Engineer: The target is D-lactate dehydratase from Agaricomycetes: MFPRALIFIANGTEEMEFTITYDTLVRAGISCTSAFVPDKEGGPSQTSEGEGYVATCSRGVRITADTGLQSVKNDQYQDYDVVVVPGGAKGRNYLN

The starting nanobody binder, with both chains numbered sequentially, is: EVQLVESGGGVVQPGGSLRLSCAASGSILSDDILAWYRQAPGKQRELVALILPGNKPSSADSVKGRFTISRVNAKDTVYLQMNSLRPEDTALYYCYMIRLRGGIISDYWGQGTLVTVSS

Backbone model:
């Protein structure tokens, strides 16, 4: 079974850093899941009709994440072997 | 900025073993991802094995049980132990590194070392 990576995305994320990270990991055989980090703790992270977790990136590109931060926290990150935070206004290091 | 230099390739009979080494200029960081790829003549480059932070190795199905990736960070070196070699393992083998630290992800390729399994 190939490893799984969790990649965070938020409003203000640099599109190129997120996209290059995701692409590089996938090309390396690492399965990637993106998770949206909302601007406010517990705030809404979906648009109408549950269209998901849309981040408006720093240059205006909108990217829909696969899931949300709260869902991943509820599972305590158990499905992921590595956690990555692309650089940006809210960058964090989640690599334990 | 990182240079990867592979060594240990050569000619071996089917069923034989080889250990490839990859020396990294500078330090291998604890959060680096390291891998071995191979490319046989006329084929696309394919992942053989990778090792995640926390010393978590994995191998492609085609080599599972036969090839093992390992890393020794104190020596800035990555290894590929290849056992039970088959003619279809003949390829140019590349060391590869993904550096996650520093915001924008970086990756680095070695020049490759040739493995020939003669039958």

Analyst: All structures and binding effects here are computed, and would need confirming by experiment.

Engineer: What do the binder mutations Ile104Met and Ile105Leu do to the interaction?

Analyst: They are predicted to loosen it, so the starting design remains our template. In CDR3, Ile104 rests against target Glu17, and Ile105 against the helical residues Ile20, Thr21, Thr24 and Leu25. Both replacements are hydrophobic, so shape may matter, but the variant cannot be placed reliably.

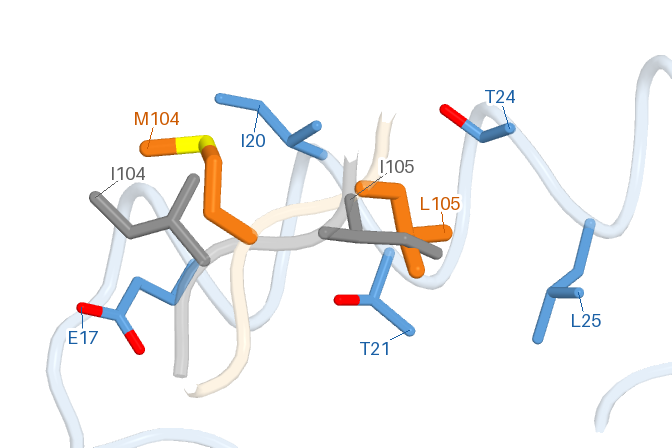
Ile104Met and Ile105Leu, old side chains gray and new ones orange, with target Glu17, Ile20, Thr21, Thr24 and Leu25 in blue. Each close-up shows one of several predicted models, with close polar atoms joined by dashes; the text counts only contacts that most of the models share.

Engineer: Does a variant with Leu52Ile, Ser58Glu and Tyr96Met gain or lose affinity?

Analyst: It loses predicted affinity. Leu52 in CDR2 lies against target Pro3 and Asp81, while Ser58 grazes the target's first three residues and Tyr96 its helix. The new contacts are uncertain, and no single mutation can be blamed.

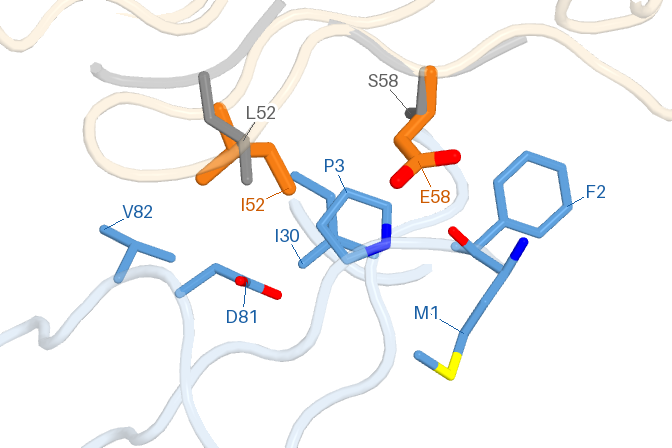
Leu52Ile and Ser58Glu overlaid on the template's pose, near target Met1, Phe2, Pro3 and Asp81.

Engineer: Gain, loss or no change from Leu100Ile?

Analyst: No real change is predicted, and the template stays. Either side chain at this CDR3 position meets target Val84, consistent with swapping hydrophobic residues of equal size.

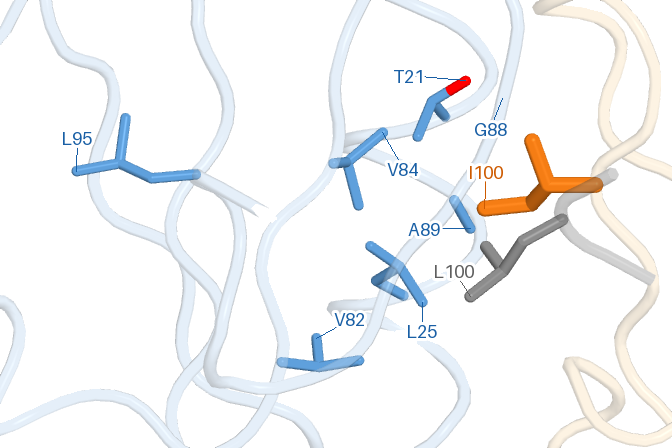
Leu100Ile among target Thr21, Leu25, Val82 and Val84.

Engineer: What does Ile105Lys do to affinity?

Analyst: It lowers the computed affinity. No dependable pose emerges, but the lysine probably brings an unpaired charge to the uncharged patch that isoleucine covers, including target Ile20 and Leu25.

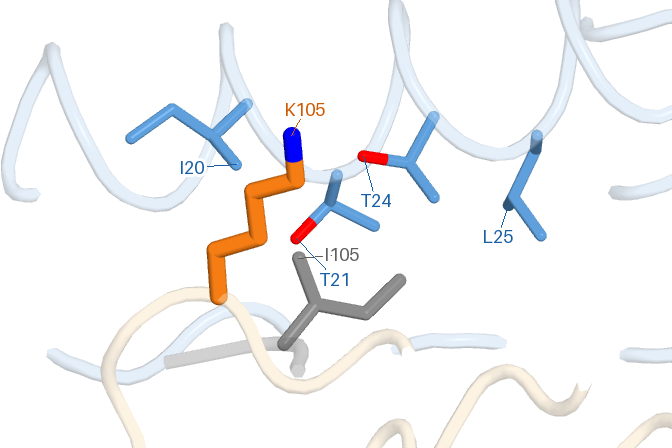
Ile105Lys overlaid on the template's pose, beside target Ile20, Thr21, Thr24 and Leu25.

Engineer: Would Ile33Met with Ile98Pro help or hurt?

Analyst: Hurt, by prediction. Ile33 in CDR1 contacts target Ile30, and Ile98 in CDR3 contacts target Thr24. Proline could distort the backbone, or methionine could fit less snugly, but the variant's geometry is unresolved.

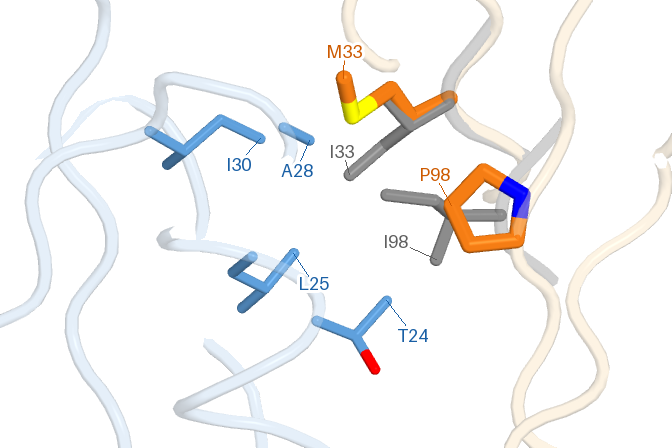
Ile33Met and Ile98Pro overlaid on the template's pose, with target Thr24, Leu25, Ala28 and Ile30.

Engineer: What happens to binding with Asp31Leu, Ser59His and Gly103Asp?

Analyst: It is expected to stay roughly unchanged, so none is kept. Binder Asp31 has no lasting contact, Ser59 only brushes target Phe2, and Gly103 skims target Glu17 and Gly87. Their peripheral locations may explain the tolerance, though where the replacements sit is unclear.

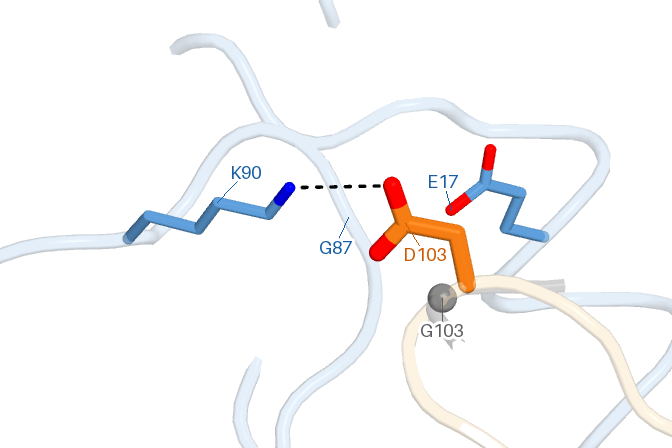
Gly103Asp near target Glu17, Gly87 and Lys90.

Engineer: Say what Ile104Ser does to the interaction.

Analyst: Nothing notable; the modelled interaction holds, and the template keeps isoleucine. The smaller serine almost loses touch with target Glu17, suggesting that a hydrophobic contact with this charged residue contributes little.

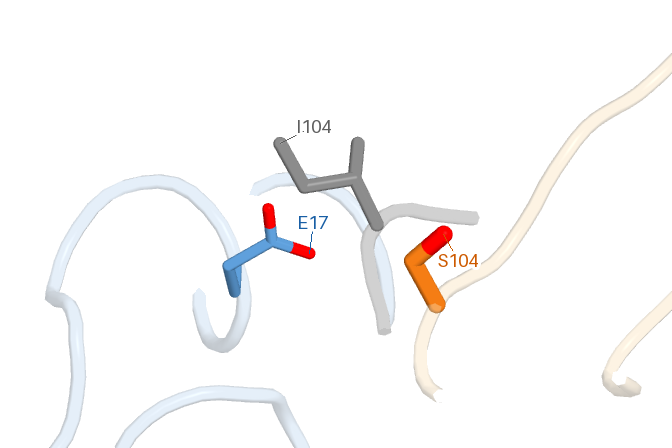
Ile104Ser beside target Glu17.

Engineer: Tell me whether combining Asp31Ser, Leu52Tyr, Ser59Arg and Gly103Tyr gains or loses affinity.

Analyst: It loses affinity in the prediction. Of the original four, only Leu52 makes substantial contact, with target Pro3 and Asp81. Tyrosine might crowd that spot, but with four mutations and no trustworthy pose, this is conjecture.

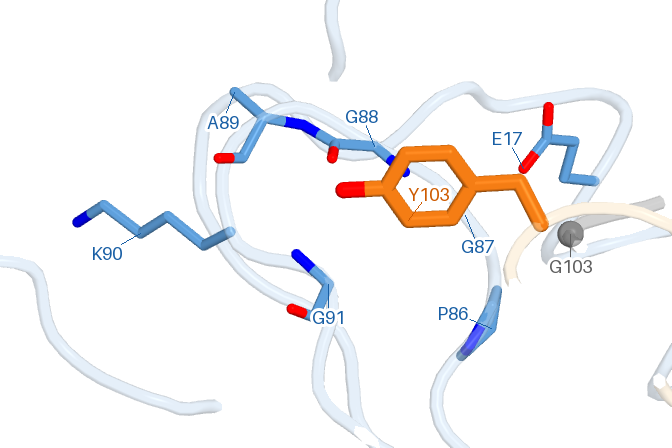
Gly103Tyr overlaid on the template's pose, near target Glu17 and Pro86 through Gly91.

Engineer: Gain, loss or no change from Leu52Thr?

Analyst: A predicted gain, and this becomes the template. Threonine keeps the contacts with target Pro3 and Asp81 and adds Val82. Binder Ile33 now also reaches Val82, and binder Lys56 forms a salt bridge with Asp81. The smaller, polar side chain may let CDR2 settle closer to this loop.

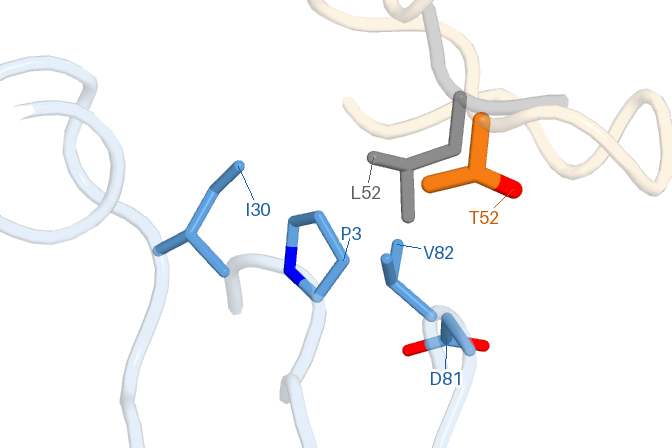
Leu52Thr with target Pro3, Ile30, Asp81 and Val82.

Engineer: What do Leu50Arg and Gly103Ser do to affinity?

Analyst: They lower predicted affinity sharply. Leu50 in CDR2 sits against target Pro3 and Ile30, whereas Gly103 hardly reaches target Glu17. A long, charged arginine on that nonpolar patch is the likelier cause, although it isn't isolated and the new arrangement is uncertain.

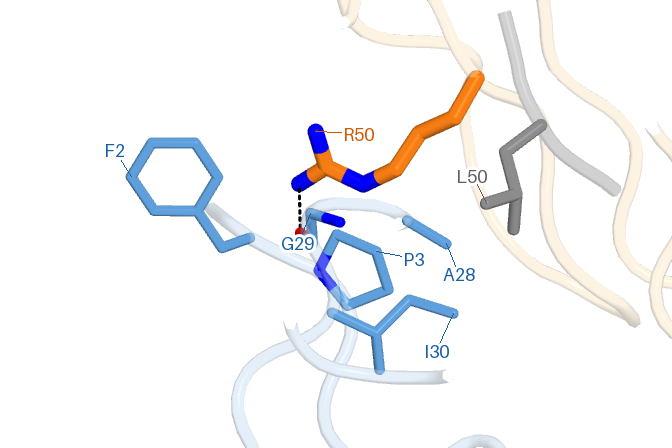
Leu50Arg near target Phe2, Pro3, Ala28 and Ile30.

Engineer: Would Leu100Ile with Asp107Glu help or hurt?

Analyst: Help, according to the prediction, and both join the template. In CDR3, residue 100 still meets target Val84 and residue 107 still meets target Thr24, so the contacts don't explain the gain. Leu100Ile alone is neutral, which points toward Glu107, but that comparison uses an earlier template.

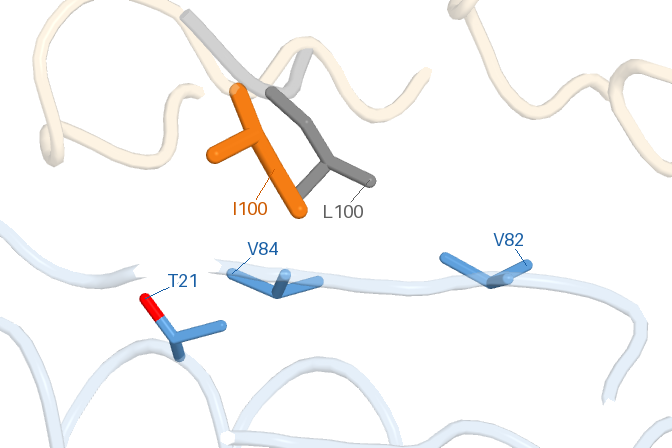
Leu100Ile with target Thr21, Val82 and Val84.

Engineer: What happens if we go with Leu50Val, Thr52Leu, Ser58Phe and Ile100Lys?

Analyst: Predicted binding gets much weaker. This reverses the favorable Thr52 mutation, shortens the side chain against target Pro3, Ala28 and Ile30, adds bulk near target Met1, and puts a charge where isoleucine meets target Val84. Any could contribute, and there is no reliable structure to tell them apart.

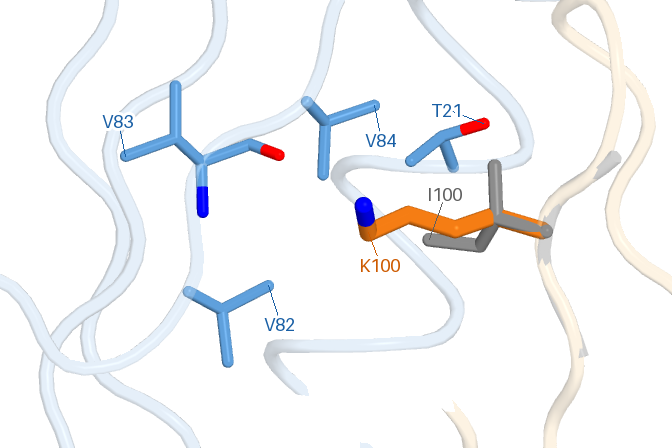
Ile100Lys overlaid on the template's pose, beside target Thr21, Val82, Val83 and Val84.

Engineer: What do Lys56Ser and Ile105Thr do to the interaction?

Analyst: Nothing notable; the computed interaction holds, and the template is unchanged. Ser56 gives up the salt bridge to target Asp81. Thr105 loses target Ile20 and Leu25 but keeps Thr24 and hydrogen-bonds to Thr21, while binder Pro53 picks up target Ala89. The gains and losses may cancel.

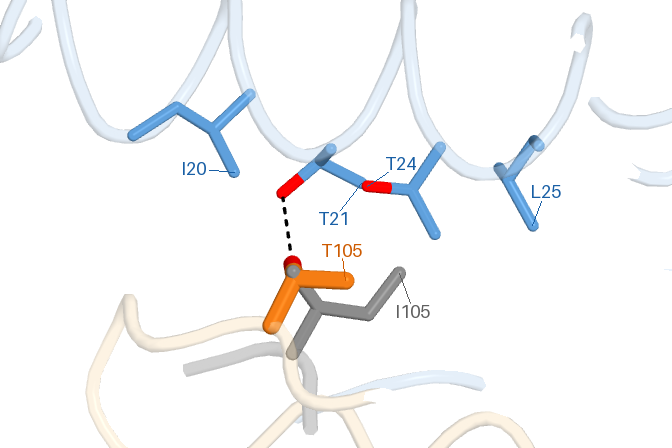
Ile105Thr with target Ile20, Thr21, Thr24 and Leu25.

Engineer: Does the variant with Leu50Pro and Lys56Ser gain or lose affinity?

Analyst: It is predicted to lose affinity. Pro50 keeps target Pro3 but not Ala28 or Ile30, Ser56 lets go of target Asp81, and binder Ile105 slips off target Leu25. A new hydrogen bond from binder Ser58 to the backbone of target Met1 apparently cannot compensate.

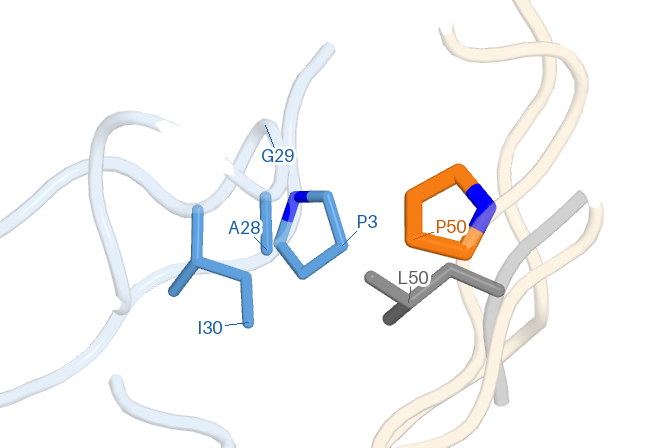
Leu50Pro near target Pro3, Ala28, Gly29 and Ile30.

Engineer: Gain, loss or no change from Tyr96Ile?

Analyst: A predicted loss. Tyr96 in CDR3 only brushes target Thr24 and Ala28, but isoleucine makes no stable contact, and binder Glu107 also loses Thr24. The aromatic ring may help hold its neighbors in position.

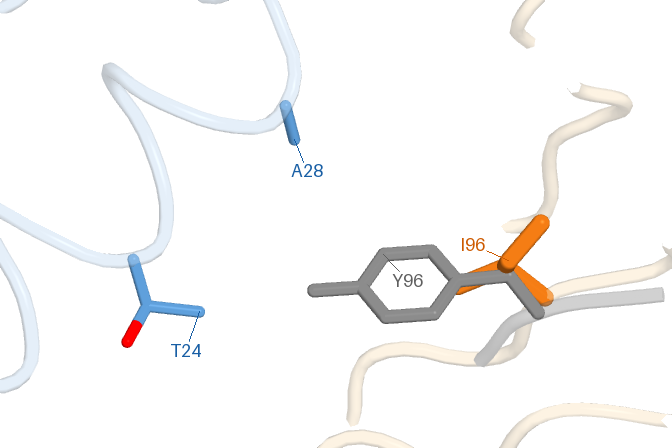
Tyr96Ile near target Thr24 and Ala28.

Engineer: What do Pro53Ser, Lys56Ser, Pro57Ala and Ile105Thr do to affinity?

Analyst: They raise predicted affinity, and all four enter the template. Ser56 trades the salt bridge for a hydrogen bond to target Asp81, Thr105 again bonds to target Thr21, and binder Leu47 and Ser58 gain contact with target Phe2. Positions 53 and 57 make little or no contact before or after. Since the other two mutations are neutral as a pair, removing the prolines may let CDR2 fit better.

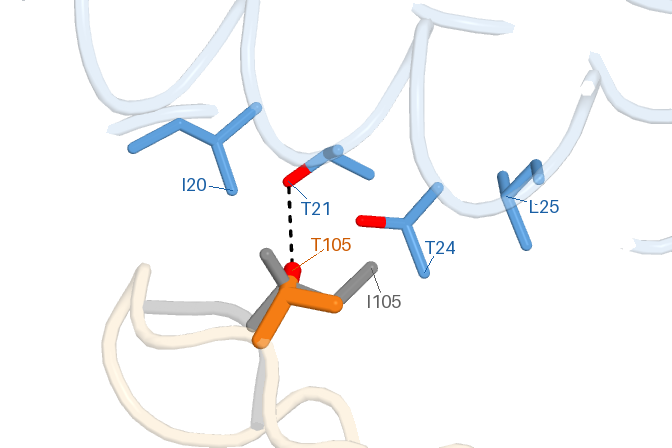
Ile105Thr beside target Ile20, Thr21, Thr24 and Leu25.

Engineer: Would Asp31Asn, Leu50Pro and Gly54Arg help or hurt?

Analyst: They are predicted to help, and the template takes all three. Arg54 reaches target Asp81, which glycine does not, and its charge plausibly suits that acid. Pro50 keeps target Ile30 but drops Phe2 and Pro3, while residue 31 stays off the interface. In the framework, Tyr37 moves its hydrogen bond from the backbone of target Ala28 to that of Arg27, and Leu47 shifts from target Phe2 to Ala28. Binder Ile100 adds target Leu25. Leu50Pro also appears in a losing trial, so its own effect is unclear.

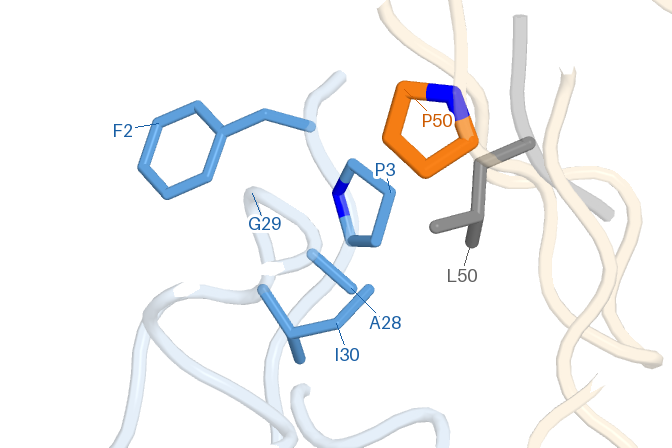
Leu50Pro with target Phe2, Pro3, Ala28 and Ile30.

Engineer: What happens to binding with Leu34Met, Ser56Lys and Ala57Pro?

Analyst: Modelled binding gets weaker, so the template stays. Lys56 regains its salt bridge to target Asp81 in place of serine's hydrogen bond, and binder Pro50 gains target Pro3. Residue 34 has no stable contact either way, and Pro57 loses alanine's light touch on the target's first three residues. These contacts don't readily explain the loss, though proline might constrain the loop.

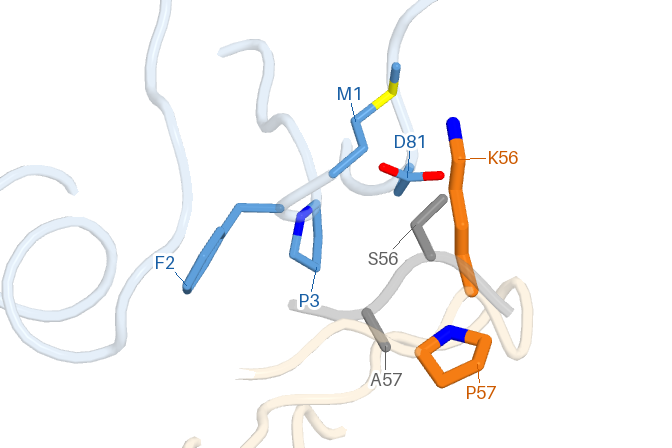
Ser56Lys and Ala57Pro near target Met1, Phe2, Pro3 and Asp81.

Engineer: Which design is best overall?

Analyst: The current template, which is predicted to bind far better than the start and has a confidently modelled interface. It carries Asp31Asn, Leu50Pro, Leu52Thr, Pro53Ser, Gly54Arg, Lys56Ser, Pro57Ala, Leu100Ile, Ile105Thr and Asp107Glu.

Its sequence is: EVQLVESGGGVVQPGGSLRLSCAASGSILSNDILAWYRQAPGKQRELVAPITSRNSASSADSVKGRFTISRVNAKDTVYLQMNSLRPEDTALYYCYMIRIRGGITSEYWGQGTLVTVSS

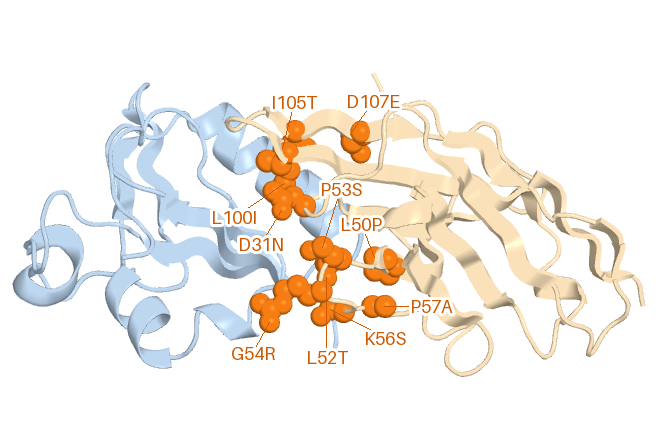
The final complex, with the target pale blue, the binder pale orange and side chains that differ from the start as orange spheres.

Engineer: What does this target want from a binder?

Analyst: The predictions favor a hydrophobic center, with binder Ile33, Ile98 and Ile100 covering target Leu25, Ile30, Val82 and Val84. Around target Asp81 they favor a compact threonine at binder position 52, the only gain isolated to one mutation, accompanied by Arg54 and a hydrogen-bonding Ser56, without prolines at 53 and 57. Along the target helix, binder Thr105 and Tyr37 supply hydrogen bonds, Leu47 and Glu107 add packing, and the ring of Tyr96 seems worth keeping. Binder position 104 tolerates a small polar residue.

They disfavor lysine at binder position 105 and isoleucine at 96. With less certainty, because those mutations come in combinations, they also argue against positive charges at 50 and 100, proline at 98 and a bulky side chain at 52.